# Side-chain replacements in a minibinder against a stress-response A/B barrel protein

The target was the stress-response A/B barrel domain-containing protein from Mucoromycotina.

Target sequence: MTIVHIVIAKFKSEVTEEVKQKALDDVVALKHTIPEIQSASAGKTFTDRSKGFEYGWVVEVETKEHLSIYAKHPDHLDFVNKYRPLMDDLIAVDYEK

Starting binder sequence: GLLSPAELAEIDRFASIAVNAMNGMSPSEKEEFISEFLRAYAQRALEKAGGDEEKARKSLESQRAVLLEKMREYMEQVHLNMFMQ

In silico complex, binder last:
């Protein structure tokens, strides 16, 4: 079983492209320190259909329990603490595949 | 004691992060969160130790204890601030 965790984010207007790219790099890098992550990818939209949520990432884990472990992991919480204050909003979707 | 100033500073930082993450949780949700967070922190510390696992294992109980104590201090401070307001 695979759980797909998708996040799209709307950064505050004053946040630079460099900082937003760093956030993408940092979330992908979590797969190197959080064993439960099966895969991670991130990117900026290349279309104008996102209603301002221009950046997103996808993390895959094996089980709902592993999603909980990921969410509460110190390195993930460190990521959230650093970048969530730079966002006006985010949307998360979780599904089984 | 056994913990370096850098380790103590990191523990203090993560204690604050953990308490902020627990904001709004019920008591039972907080207990579950704390258990999982302490376990993950210990595992993270062991992995960062690299080839010196014996030294890491000796310090893990101290790190866990200090982390838990710091989380309790931060949670008590939040409670006091809410009461005083």
């Amino acid at each position: 079983m695979t759980i797909v965790h998708i996040v799209i984010a709307k950064f505050k207007s004053e946040v630079t492209e460099e900082v937003k790219q760093k956030a993408l790099d940092d979330v992908v890098a979590l797969k190197h320190t959080i064993p439960e992550i099966q895969s991670a990818s991130a990117g900026k939209t290349f279309t104008d259909r996102s209603k301002g949520f221009e950046y997103g990432w996808v993390v895959e884990v094996e089980t709902k329990e592993h999603l909980s472990i990921y969410a509460k992991h110190p390195d993930h919480l460190d990521f959230v603490n650093k970048y969530r204050p730079l966002m006006d909003d985010l949307i998360a979707v979780d599904y089984e595949k | 004691g056994l913990l370096s100033p850098a380790e103590l500073a990191e523990i203090d930082r993560f204690a604050s992060i953990a308490v902020n993450a627990m904001n709004g949780m019920s008591p039972s949700e907080k207990e579950e969160f704390i258990s999982e967070f302490l376990r993950a922190y210990a595992q993270r510390a062991l992995e960062k130790a690299g080839g010196d696992e014996e030294k890491a294992r000796k310090s893990l109980e101290s790190q866990r204890a200090v982390l838990l104590e710091k989380m309790r201090e931060y949670m008590e401070q939040v409670h006091l601030n809410m009461f005083m307001q």

All structures were predicted, and each outcome was computed by comparing modelled interfaces rather than measured.

## 1. I17F and N23E

Binder I17, in helix 1, lay against target L77, D78 and N81, while binder N23, in a loop, had no consistent contact. The predicted interface after I17F and N23E was far less stable than the starting one. The mutant could not be placed reliably on the target. Phenylalanine may have crowded position 17, although the replacements were not tested separately.

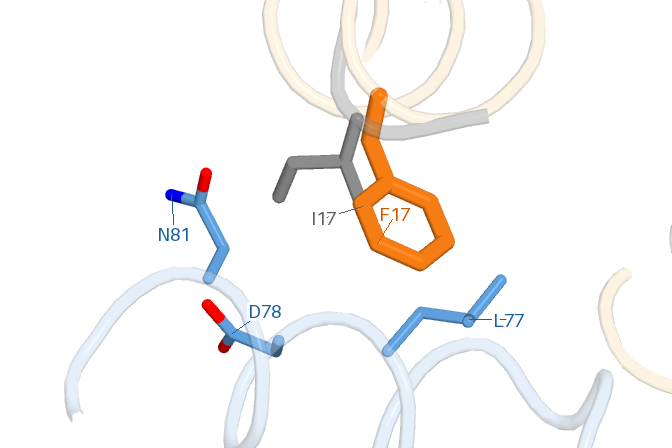
I17F with target L77, D78 and N81, showing the old side chain in gray, the new in orange and target residues in blue. Throughout, dashed lines are the polar contacts of just the one model drawn; the text goes by what most predictions agree on, which may be fewer bonds.

## 2. E36K and Q43E

In helix 2, binder E36 formed a salt bridge with target K72, and Q43 only grazed target P35. The form carrying E36K and Q43E was predicted to grip the target far less tightly. Its binding mode was uncertain. Lysine at position 36 would be expected to repel target K72, but Q43E may also have contributed.

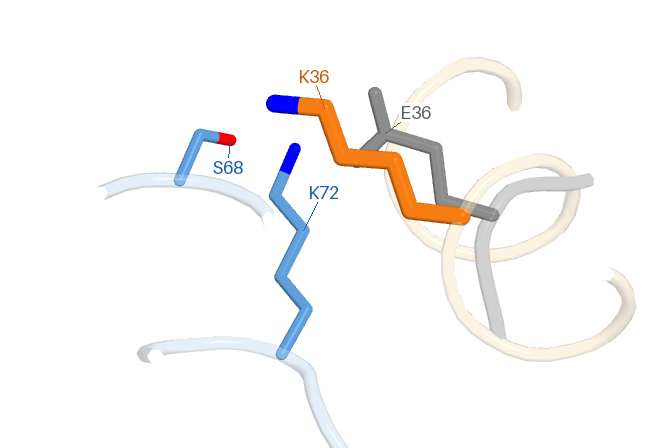
E36K with target S68 and K72.

## 3. E36D

This replacement shortened the acidic binder side chain paired with target K72. E36D yielded a tighter predicted binder and became the running best. Aspartate kept the salt bridge and also packed against that lysine. The shorter side chain may have made a snugger pair in this particular design.

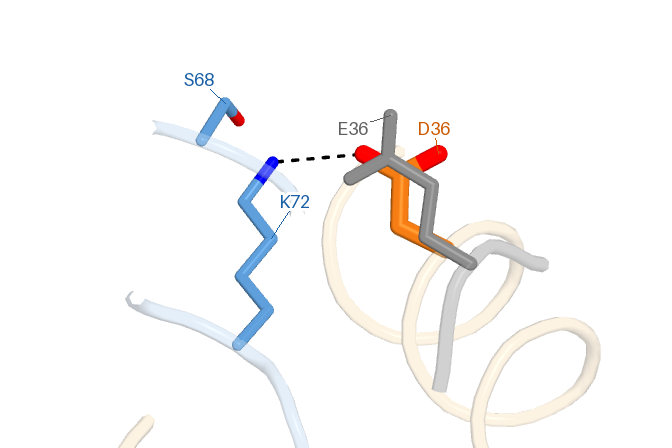
E36D with target S68 and K72.

## 4. F37W

Binder F37, in helix 2, rested on target P74 and L77. Versus the running best, F37W was predicted to bind far worse. No dependable model of the complex emerged. Both residues are aromatic, so the likely difficulty was fitting the larger indole ring against this small nonpolar patch.

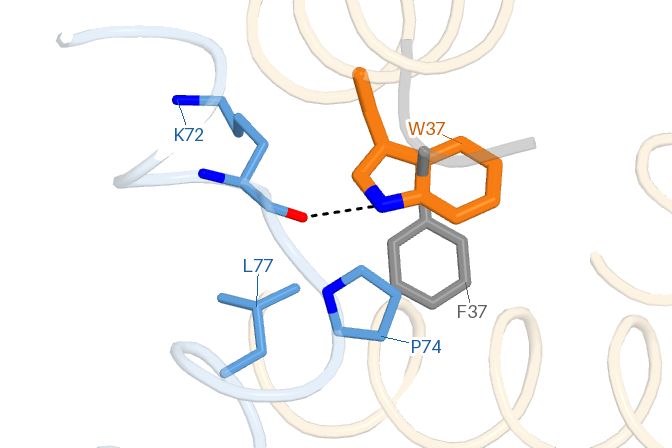
F37W with target K72, P74 and L77.

## 5. F14W and D36E

Binder F14, in helix 1, covered target P74 and D78, and D36 paired with target K72. Under F14W and D36E, predicted affinity moved sharply downward. The new contacts could not be assigned. D36E undid the earlier gain, and the bulk of tryptophan may have added a penalty of its own.

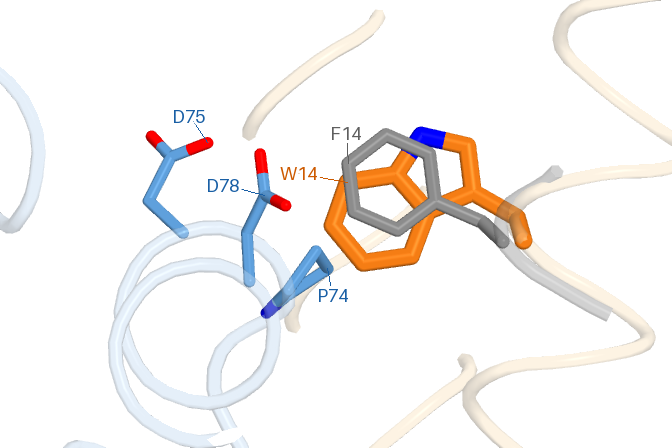
F14W with target P74, D75 and D78.

## 6. I17V

This replacement removed one carbon from the binder side chain touching target L77, D78 and N81. The binder bearing I17V was predicted to engage the target less tightly than the running best did.

The binder shifted, with V17 meeting target P74 and L77 and making a backbone hydrogen bond to target N81. Binder R13 gained contacts with target P74 and D75, and A21 traded packing on target L77 for a backbone hydrogen bond to target N81. Binder F14 and D36 stopped packing against target D78 and K72, respectively. Isoleucine probably filled the space needed to hold the original arrangement.

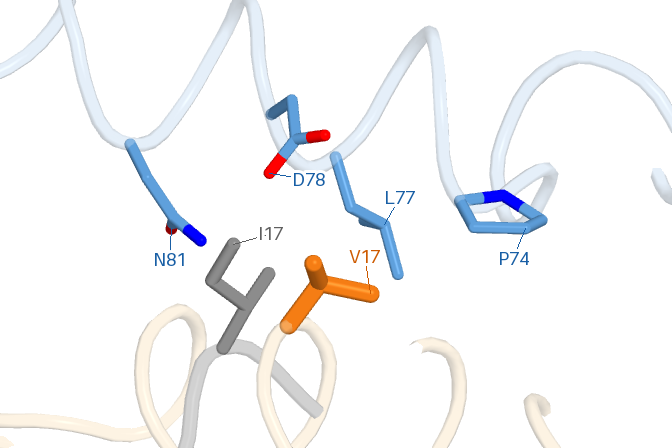
I17V with target P74, L77, D78 and N81.

## 7. I17Q and D36F

Binder I17 sat against target L77, D78 and N81, while D36 offset the charge of target K72. The modelled interface after I17Q and D36F was much less stable. The mutant had no well-defined position on the target. A polar group at a packing site, the removal of the acid, or both could have been responsible.

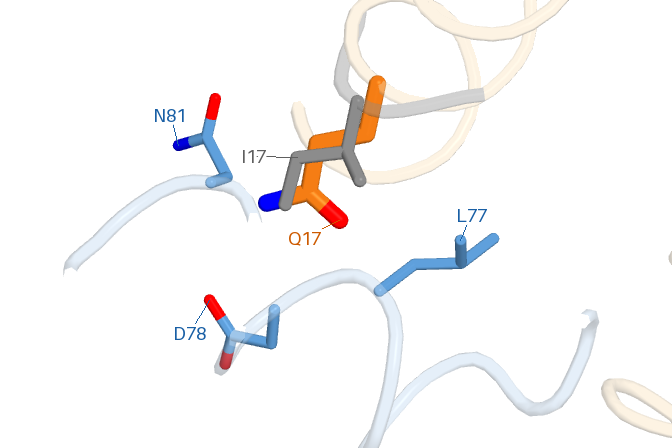
I17Q with target L77, D78 and N81.

## 8. Y41I

Binder Y41, in helix 2, leaned on target P74. The Y41I form was predicted to grip the target much less tightly. Its placement was unreliable. Aromatic rings stack well against proline, and the shorter, branched isoleucine probably could not reproduce that contact despite being hydrophobic.

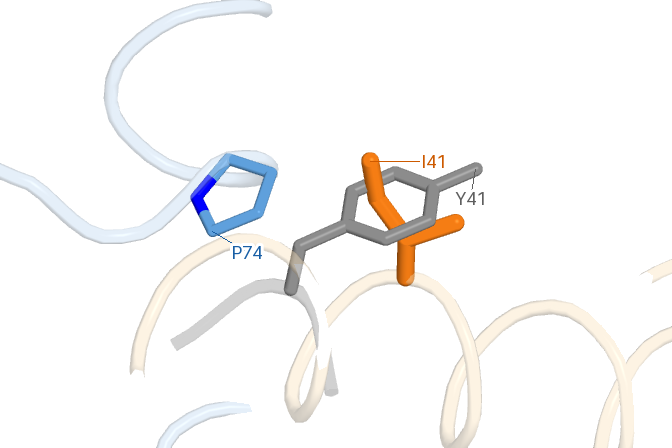
Y41I with target P74.

## 9. R44K

Binder R44, in helix 2, touched target P74 and formed a salt bridge with target D75. R44K yielded a far looser predicted binder, with no trustworthy bound structure. Since the positive charge was retained, the reach or hydrogen-bonding geometry of arginine may have mattered more than charge alone.

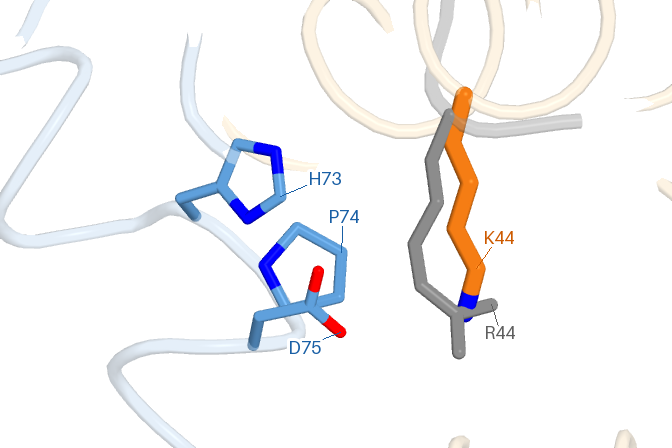
R44K with target H73, P74 and D75.

## 10. F33L

Binder F33, in helix 2, lay across target K72 and L77. Versus the running best, F33L bound far worse in the prediction. The geometry of the complex was left unresolved. Leucine may have been too small to span both target side chains as the flat ring had.

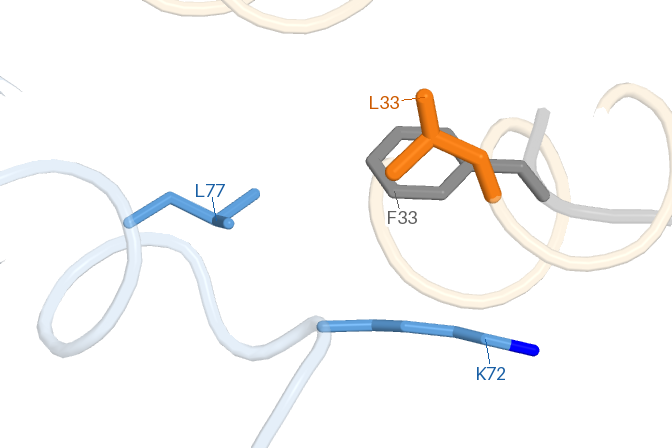
F33L with target K72 and L77.

## 11. E47R

Binder E47, farther along helix 2, made no lasting contact with the target. Under E47R, computed affinity moved upward, and the mutant became the running best. R47 packed against target T33 without forming a salt bridge. Either the added contact or the removal of a negative charge could have helped.

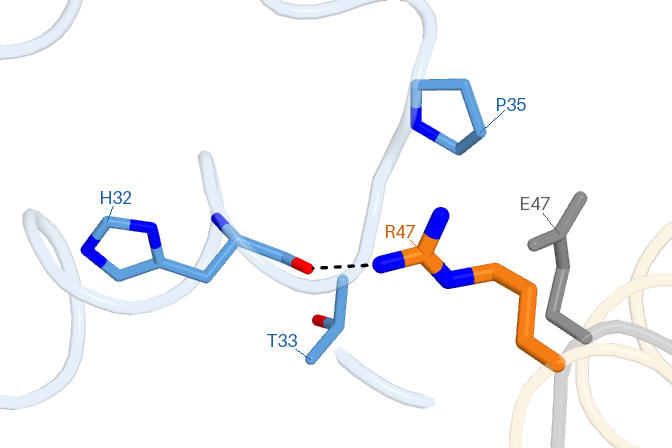
E47R with target H32, T33 and P35.

## 12. A40S and L67M

Binder A40, in helix 2, nestled against target H73 and P74, whereas L67, in helix 3, had no regular target contact. The binder bearing A40S and L67M was predicted to engage the target more tightly than the running best did, and both replacements were carried forward.

S40 kept the same partners, M67 gained none, and binder R44 no longer packed against target P74. These contacts did not explain the gain, and neither replacement could be credited alone.

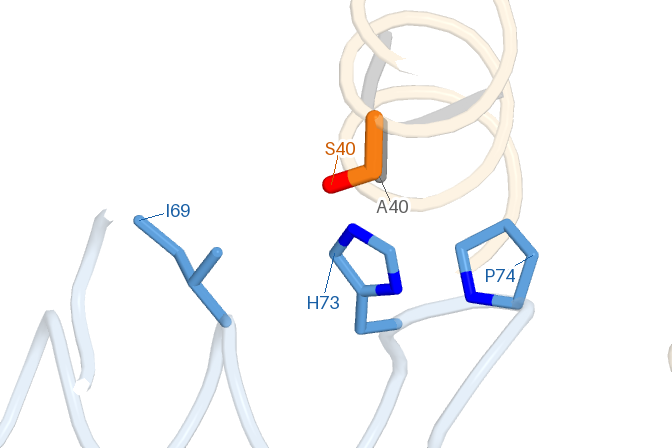
A40S with target I69, H73 and P74.

## 13. F14L and A21G

In helix 1, binder F14 contacted target P74 and D78, and A21 contacted target L77. The predicted interface after F14L and A21G was far less stable. No clear binding mode remained. Both replacements reduced the packing surface, and glycine may also have loosened the helix, but their effects could not be separated.

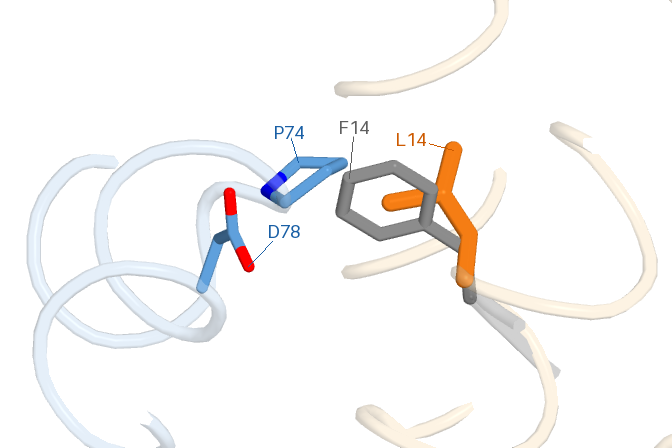
F14L with target P74 and D78.

## 14. F14R and R44E

Binder F14 rested against target P74 and D78, and R44 paired with target D75. The form carrying F14R and R44E was expected to grip the target far less tightly. It could not be positioned with any certainty. Plausible causes were the loss of a ring beside the proline and the introduction of an acid facing target D75.

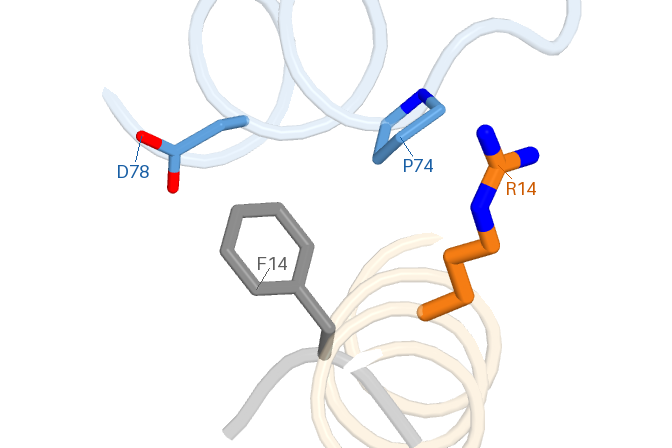
F14R with target P74 and D78.

## 15. D36E

Binder D36 both packed against target K72 and formed a salt bridge with it. D36E, now applied alone, yielded a binder predicted to be about equivalent to the running best, and it was not kept. Glutamate preserved both interactions and added a hydrogen bond to target S68. The earlier advantage of aspartate therefore seemed to depend on the surrounding sequence.

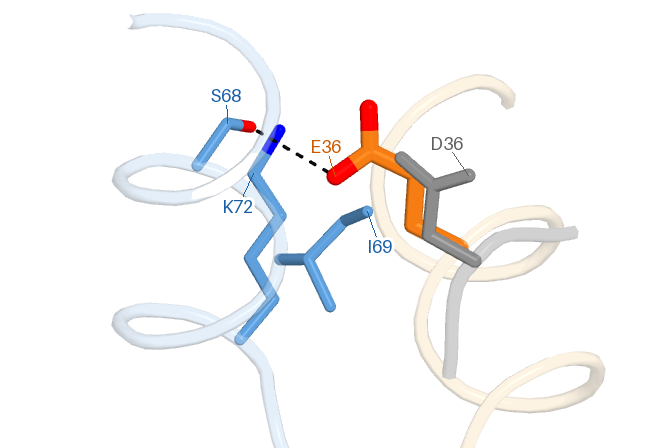
D36E with target S68, I69 and K72.

## 16. R44N

Binder R44 supplied the positive partner for target D75. Versus the running best, R44N was predicted to bind worse. Asparagine made a hydrogen bond to the same aspartate in place of the salt bridge. This neutral contact probably recovered only part of what arginine provided by combining charge with hydrogen bonding.

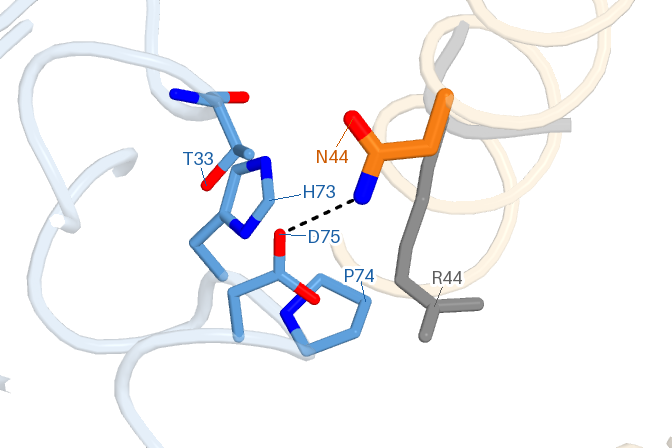
R44N with target T33, H73, P74 and D75.

## 17. I17E

In the running best, binder I17 lay against target L77 and D78. Under I17E, predicted affinity fell steeply. Glutamate kept both contacts, touched target N81, and formed hydrogen bonds to that residue and to the backbone of target D78. It also brought its negative charge close to that aspartate, and the repulsion probably outweighed the added bonds.

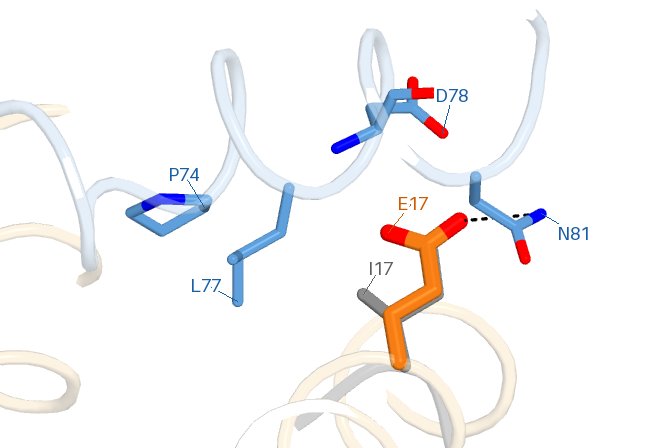
I17E with target P74, L77, D78 and N81.

## 18. R13K

Binder R13, in helix 1, formed a salt bridge with target D78. The binder bearing R13K was predicted to engage the target about as tightly as the running best did, and arginine was retained. Lysine made the same salt bridge, suggesting that a positive charge sufficed here, unlike at position 44.

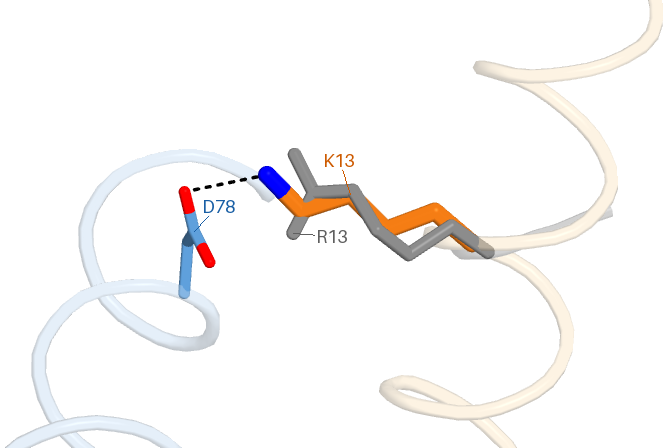
R13K with target D78.

## 19. R47N

Binder R47 touched target T33. The modelled interface after R47N was about as stable as before, and the running best was unchanged. Asparagine had no persistent target contact. The earlier gain at this position may thus have owed more to removing glutamate than to the packing of arginine.

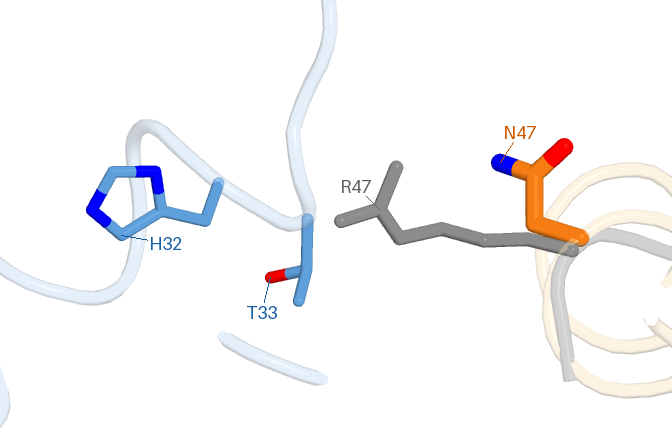
R47N with target H32 and T33.

## The best design and what the predictions favored

The overall best design was mutant 12, which carried E36D, A40S, E47R and L67M. It was predicted to bind far better than the start, with a confidently modelled interface.

Final binder sequence: GLLSPAELAEIDRFASIAVNAMNGMSPSEKEEFISDFLRSYAQRALRKAGGDEEKARKSLESQRAVMLEKMREYMEQVHLNMFMQ

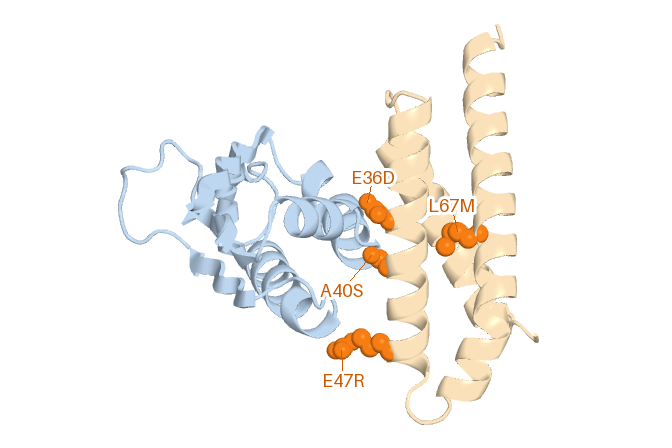
The final complex, with the target in pale blue, the binder in pale orange and side chains that differ from the start as orange spheres.

The predictions favored a closely fitted nonpolar surface around target P74 and L77, built from binder F14, I17, A21, F33, F37 and Y41. Single replacements supported isoleucine at 17, phenylalanine at 33 and 37, and tyrosine at 41, while the evidence for F14 and A21 came only from paired replacements. A small residue at binder position 40, serine in the best design, fitted against target H73 and P74.

Around this core, the predictions favored complementary charges on the binder: arginine or lysine at 13 for target D78, aspartate or glutamate at 36 for target K72, and specifically arginine at 44 for target D75. Position 47 accepted arginine or asparagine, with glutamate less favored. The changes to avoid, by these predictions, were enlarging or trimming the core side chains, giving up the salt bridges, and placing like charges together, most clearly an acid at binder position 17 beside target D78.